The starting design is a 63-residue minibinder with three helices, and its target is a DUF956 family protein from Paratractidigestivibacter faecalis.

Target sequence: MAQAVTAAARGARPSFNSEVELETSANCLVNGFVPKPGTLYLGERGIEFRGDSTFAQRVAWDDVELVSCDIFRGHVRTMDVHTSLGDILTLTVDDDIEALRAMAAHVGRDKVENVNEVAPAEQPSGGLMSRLRSIFG

Starting binder: MDEMELAYIILRRLMRHIKENPEEREVALKYAGYVLKYIKDKGYDDEEYEREIRREFYKYILQ

Folding the sequences together gives this model.
């Protein structure tokens, strides 16, 4: 039997999206690099990421200024959602193509950009990976 | 997204963070080393991601 107390404690608040169009596993990269695993919900109102019981991020579509996507090897590695308040919500999304299509449909293609990484520059002399390993190894 | 790809993404993003936050350089480099050791210990071997990481280190740490 599921614990009704836990559901009741959270069930009094309205859902951010009343109609969820996509529900998929994701990570929110806090400060751009600290992964918090959770679930991404895209719906009629906007973007909701739910991590553990103390971490959630919500952005209404009207507050999205730009979605910057890093596309590599035919999939979207990260999505940076830039908000009108200057915040950036950084996501890695399992259903990445579906999420991109949903975001574009809501905010318009003019607010979605692909930030392709340039081909690697010349390697530094001395073996970069070896130096990194020796520093941190 | 698989675990290898996520680890490389974190490492790349962390190098950019170090460039933008030089006060945190020593602590952030230690964290980057942990992520790199994790990648090595798991036996991940991806030439494109390793090349990308080398480029990011050159661009953000050595420049």
């Amino acid at each position: 039997m599921a614990q009704a107390v836990t559901a009741a404690a959270r069930g009094a608040r309205p859902s951010f999206n009343s109609e969820v169009e996509l529900e998929t596993s994701a990570n929110c990269l806090v400060n751009g690099f600290v992964p918090k695993p959770g679930t991404l919900y895209l719906g009629e109102r906007g973007i909701e990421f739910r991590g553990d019981s103390t971490f959630a991020q919500r952005v209404a579509w009207d507050d999205v200024e730009l979605v910057s996507c890093d596309i590599f090897r035919g999939h979207v590695r990260t999505m940076d959602v830039h908000t009108s308040l200057g915040d950036i919500l950084t996501l890695t999304v399992d259903d990445d193509i579906e999420a991109l299509r949903a975001m574009a449909a809501h905010v318009g293609r003019d607010k979605v950009e692909n930030v392709n990484e340039v081909a690697p520059a010349e390697q530094p002399s001395g073996g970069l990976m070896s130096r990194l390993r020796s520093i941190f190894g | 997204m698989d675990e290898m790809e996520l680890a490389y993404i974190i490492l790349r993003r962390l190098m950019r963070h170090i460039k933008e936050n030089p006060e945190e350089r020593e602590v952030a480099l230690k964290y980057a080393g942990y992520v790199l050791k994790y990648i090595k210990d798991k036996g991940y071997d991806d030439e494109e991601y390793e090349r990308e990481i080398r480029r990011e280190f050159y661009k953000y740490i050595l420049q």

The binder's first helix lies against the target's strands. Binder M1, E5 and I9 meet target T92, H75 and R77, while binder L14 and H17, joined by Y31 from the second helix, gather around target F33. Further along, binder D46, E48, Y49 and E52 face a patch formed by target F72, R73 and R77. The second and third helices also touch a greasy helical stretch of the target, from L128 to F136.

All structures and binding effects here come from computation, with nothing measured. Each mutant is built on and compared with the reference, the best design so far, which at first is the starting design.

The first mutant carries L14E, and computed binding drops sharply. In the reference, binder L14 rests against the ring of target F33. The mutant yields no reliable model of the complex, but a likely problem is that glutamate puts a charge, which needs water or a polar partner, against a nonpolar surface.

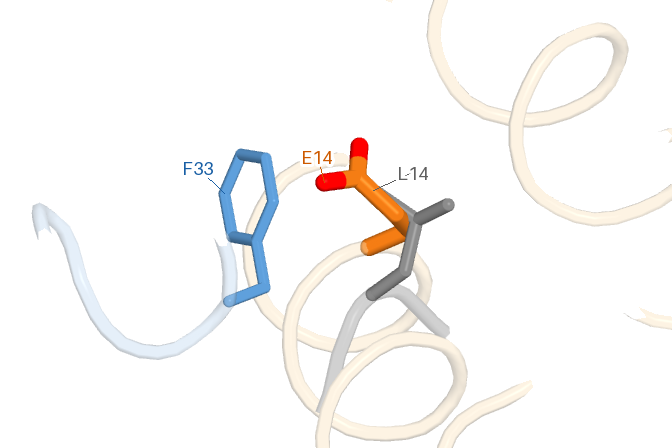
L14E overlaid on the reference pose near target F33, with the old side chain gray, the new one orange and target residues blue. Here and below, any dashes link polar atoms that lie close in one sampled model; the text goes by what most predictions agree on, which may be fewer bonds.

M1Y underperforms in silico. The binder's opening methionine lies against target R77 and T92, and its backbone hydrogen-bonds to target D94. With tyrosine, the binder's placement becomes uncertain. A flexible chain may settle into this spot more easily than a broad, rigid ring.

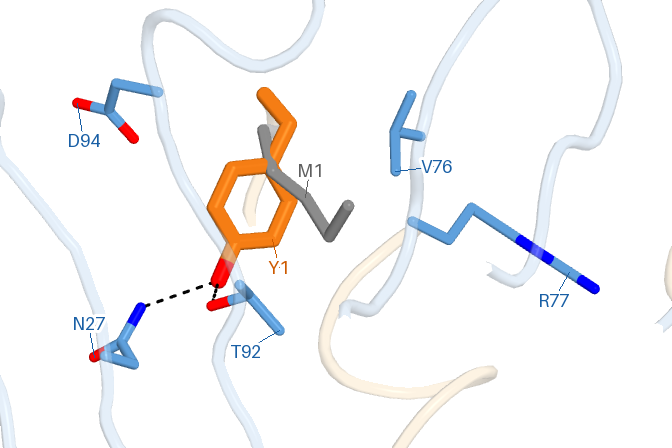
M1Y among target N27, V76, R77, T92 and D94.

With R54L, predicted affinity is about the same. Binder R54, in the third helix, leans on target L128 and M129, whereas the leucine makes no lasting contact. Elsewhere, binder R13 picks up target G32. The arginine's packing seems dispensable, but the edit brings no advantage and is not kept.

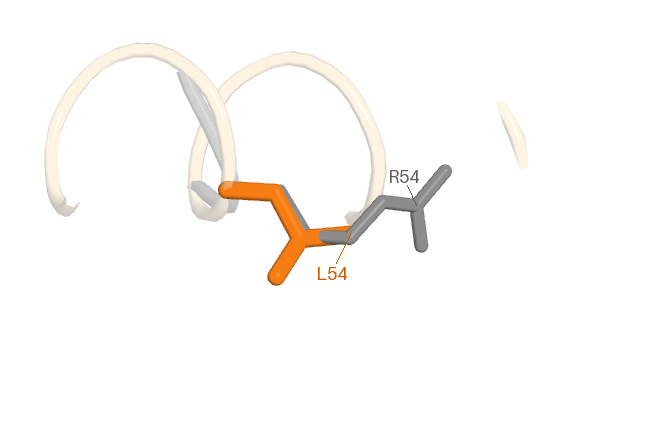
R54L with the old binder overlaid on the new pose, and no target residue near enough to draw.

E5N is predicted to be harmful. Binder E5 both lies against target H75 and hydrogen-bonds to it. Asparagine can form hydrogen bonds too, but it is shorter and uncharged, so it may be a poorer partner for the histidine. The mutant's pose is too uncertain to check this.

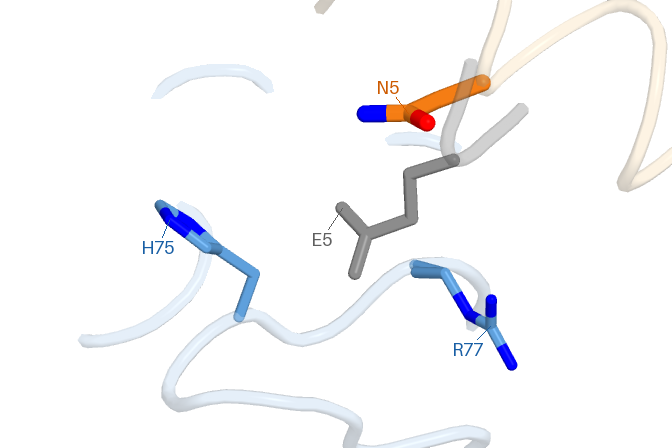
E5N beside target H75 and R77.

At the same position, E5G sends computed binding far down, again without a dependable pose. Glycine has no side chain to offer target H75, and its flexible backbone tends to destabilize helices. That double cost could explain why it fares worse than asparagine.

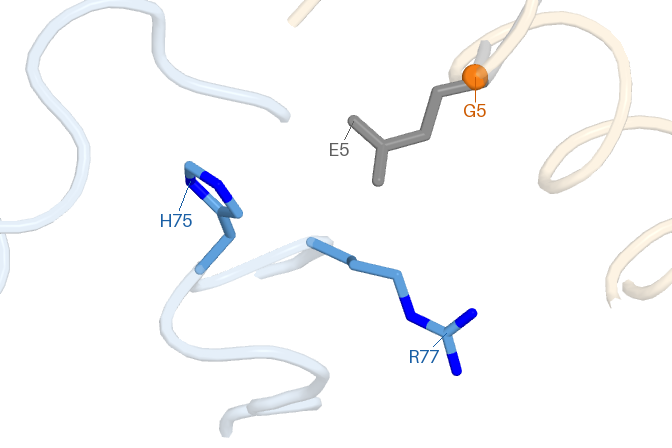
E5G with target H75 and R77.

Predicted affinity is lower with E52Y. In the reference, binder E52 forms a salt bridge with target R77. Tyrosine can stack against arginine but cannot balance its charge, and the model no longer settles on a clear arrangement. The negative charge is probably what matters here.

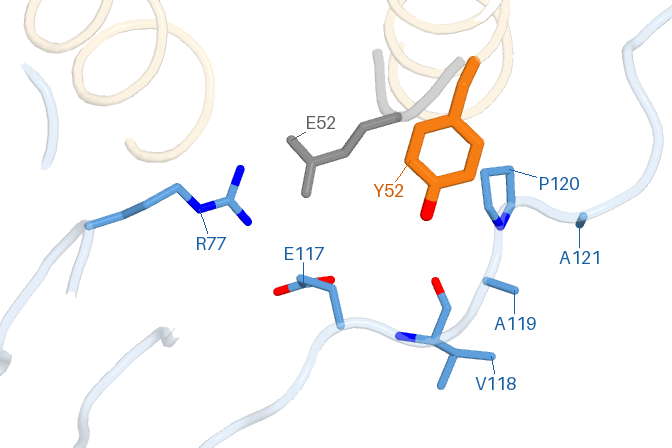
E52Y overlaid on the reference pose, near target R77 and the stretch from E117 to A121.

R54I is predicted to be harmless, though no improvement. Isoleucine keeps the contact with target L128 and gives up M129. Binder F57 gains target I135, while binder K40 comes close to target R133, a pairing of like charges. As with leucine, position 54 looks tolerant, and the reference keeps its arginine.

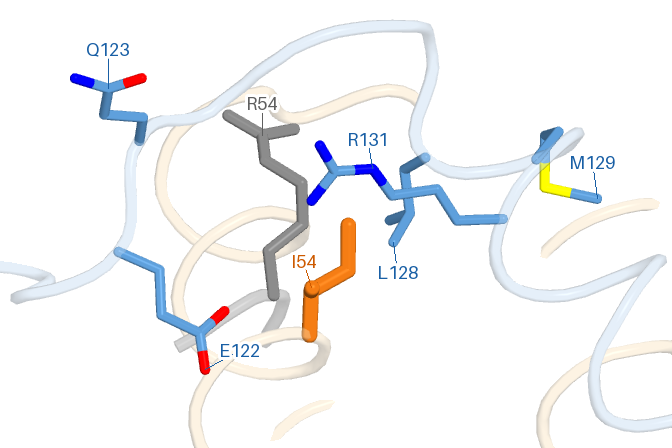
R54I near target E122, Q123, L128, M129 and R131.

L6K underperforms badly in silico. Binder L6 only grazes target N27, L29 and T92, so its contacts hardly account for so large a loss, and the mutant has no trustworthy pose. Perhaps the position is sheltered enough that a charged lysine would lose water without finding a partner.

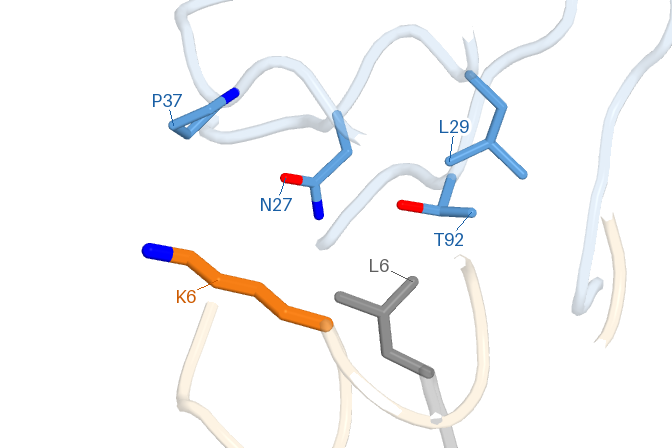
L6K overlaid on the reference pose, among target N27, L29, P37 and T92.

The next mutant combines R16A and E48L, and its predicted affinity is much lower. Binder R16 has no stable contact with the target, while binder E48 lies against target F72 and R73 and forms a salt bridge with the latter. Removing that charge is the obvious suspect, but with simultaneous edits and an unresolved pose, neither can be singled out.

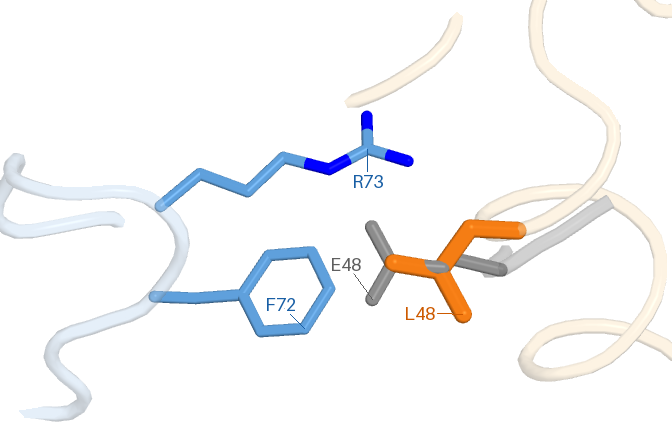
E48L overlaid on the reference pose beside target F72 and R73.

Computed binding goes down with D46Q. Binder D46 sits in the loop before the third helix and also pairs with target R73. Glutamine stays polar but is neutral, and the complex is no longer modelled with confidence. Polarity alone is apparently a poor substitute for a salt bridge to this arginine.

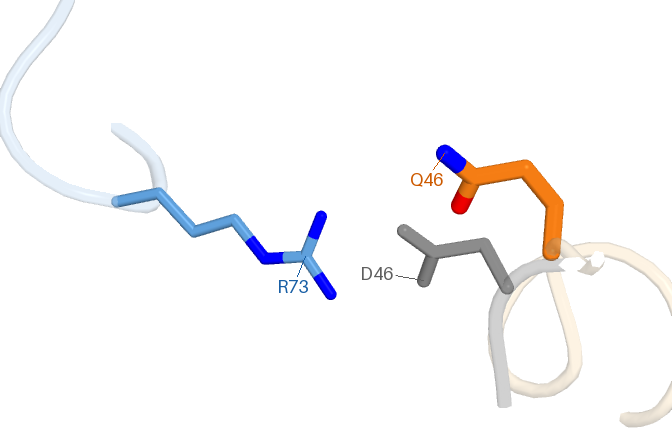
D46Q overlaid on the reference pose next to target R73.

E48Y, made on its own, is predicted to be harmful. A ring might seem a good match for target F72, but it replaces the charge that binder E48 presents to target R73. No firm pose emerges. Both mutants that remove this glutamate underperform, which suggests that nonpolar surface cannot make up for the lost acid.

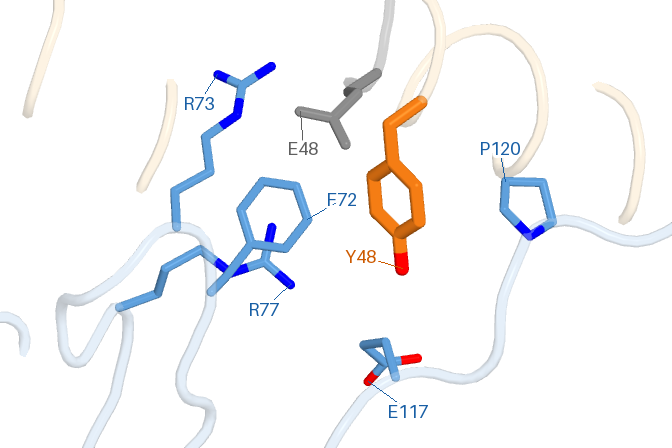
E48Y overlaid on the reference pose, with target F72, R73, R77, E117 and P120.

L14A outperforms the reference in silico. Alanine still touches target F33, and now binder R13 lies against that ring too, while binder H17 hydrogen-bonds to the backbone of target N31. Binder M1 loses its backbone hydrogen bond to target D94. The smaller side chain may let the helix nestle around F33 while keeping the spot nonpolar, as glutamate would not. This mutant becomes the reference.

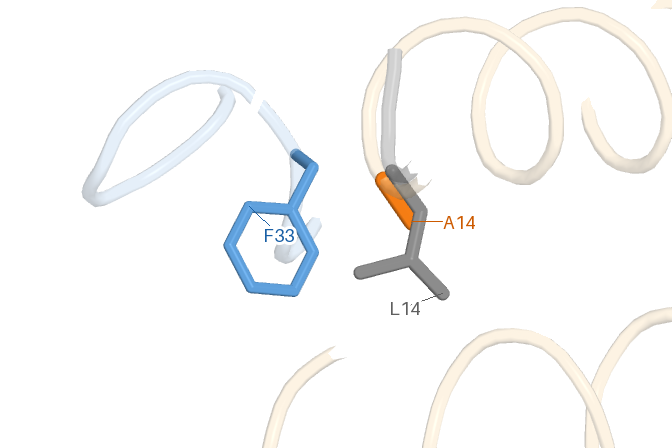
L14A beside target F33.

Y49A, built on that new reference, lowers predicted affinity dramatically. Binder Y49 spans target F72, R73 and R77, and an aromatic ring suits both the phenylalanine and the flat ends of the arginines. Alanine leaves the pose in doubt, presumably because a methyl group cannot fill the space between them.

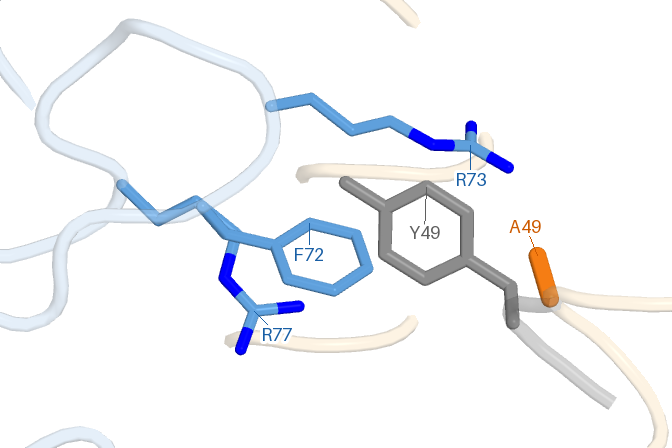
Y49A overlaid on the reference pose among target F72, R73 and R77.

F57Y leaves computed binding essentially unchanged. In the current reference, binder F57 sits against target L132, I135 and F136. Tyrosine holds on to L132 and I135 but not F136. Either ring seems adequate for this greasy helix, and the phenylalanine stays.

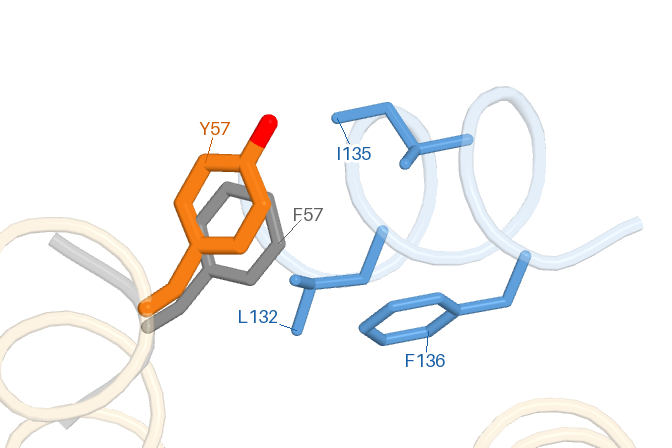
F57Y with target L132, I135 and F136.

Together, R12I and G33K are predicted to be helpful. Binder R12 forms a salt bridge with target D70 but also sits close to the positive charge of target R77. Isoleucine gives up the bridge, removes the clash of charges and only brushes R77. In the second helix, binder G33 just reaches target F136, and the lysine has no consistent contact in this model.

Relief of repulsion could explain the gain, as could a steadier helix once glycine is gone. Neither edit is tested alone, so the credit cannot be assigned. Both are carried forward in the new reference.

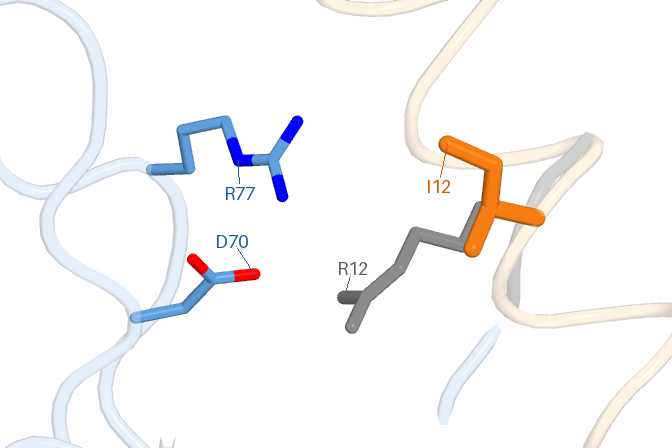
R12I near target D70 and R77.

With E56L, computed binding goes up. Neither glutamate nor leucine at this third-helix position holds a contact with the target, so direct packing does not explain the result. A hydrogen bond does appear far away in the sequence, between binder E24 and target N31. Leucine may stabilize the helix or subtly shift the binder, though that is conjecture. The edit is kept.

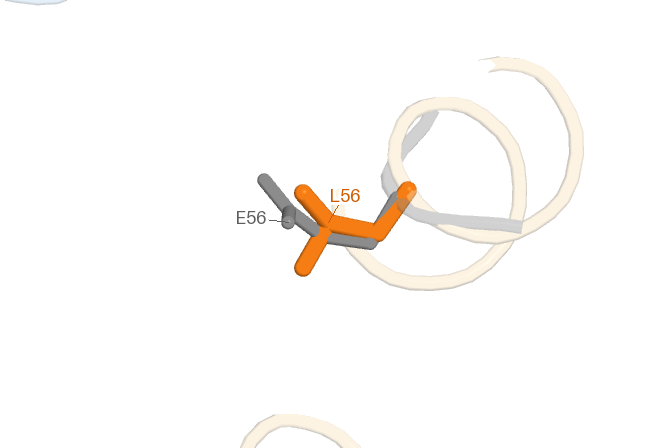
E56L with the old binder overlaid on the new pose, and no target residue within drawing range.

That mutant is the best design overall. It carries R12I, L14A, G33K and E56L, far outperforms the starting design in silico, and has a confidently modelled interface. In the final model, binder M1 again has its backbone hydrogen bond to target D94, and binder K33 does rest on target F136.

Final binder: MDEMELAYIILIRAMRHIKENPEEREVALKYAKYVLKYIKDKGYDDEEYEREIRRLFYKYILQ

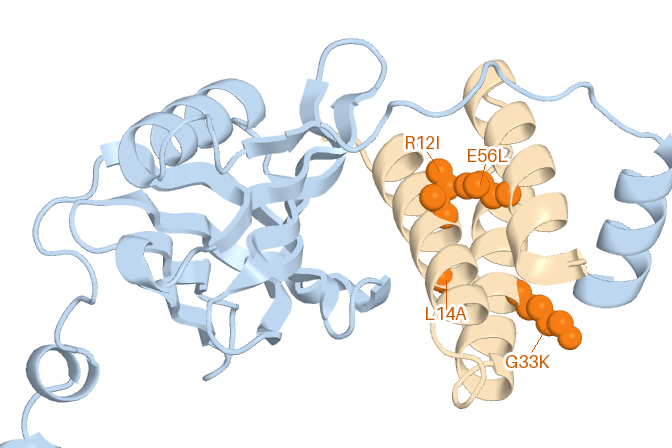
The whole final complex, with the target pale blue, the binder pale orange and the side chains that differ from the start shown as orange spheres.

What the predictions favor for this target is, first, a ring flanked by acids at the patch formed by target F72, R73 and R77. Binder Y49 supplies the ring, D46 and E48 pair with target R73, and E52 pairs with target R77. Avoid neutralizing those acids or shrinking the tyrosine. Dropping the positive charge at binder position 12, near target R77, may also help, though the evidence comes from a paired edit.

Along the target's strands, the predictions favor methionine over tyrosine at binder position 1, glutamate at 5 for target H75, and leucine over lysine at 6. Target F33 is best met by a small nonpolar residue at binder position 14, with binder R13, H17 and Y31 around the ring. Avoid an acid at 14 and glycine at 5.

The target's helix from L128 to F136 appears more forgiving, accepting phenylalanine or tyrosine at binder position 57 and arginine, leucine or isoleucine at 54. Positions without direct contact deserve attention too, since leucine at binder position 56 gives higher predicted affinity than glutamate.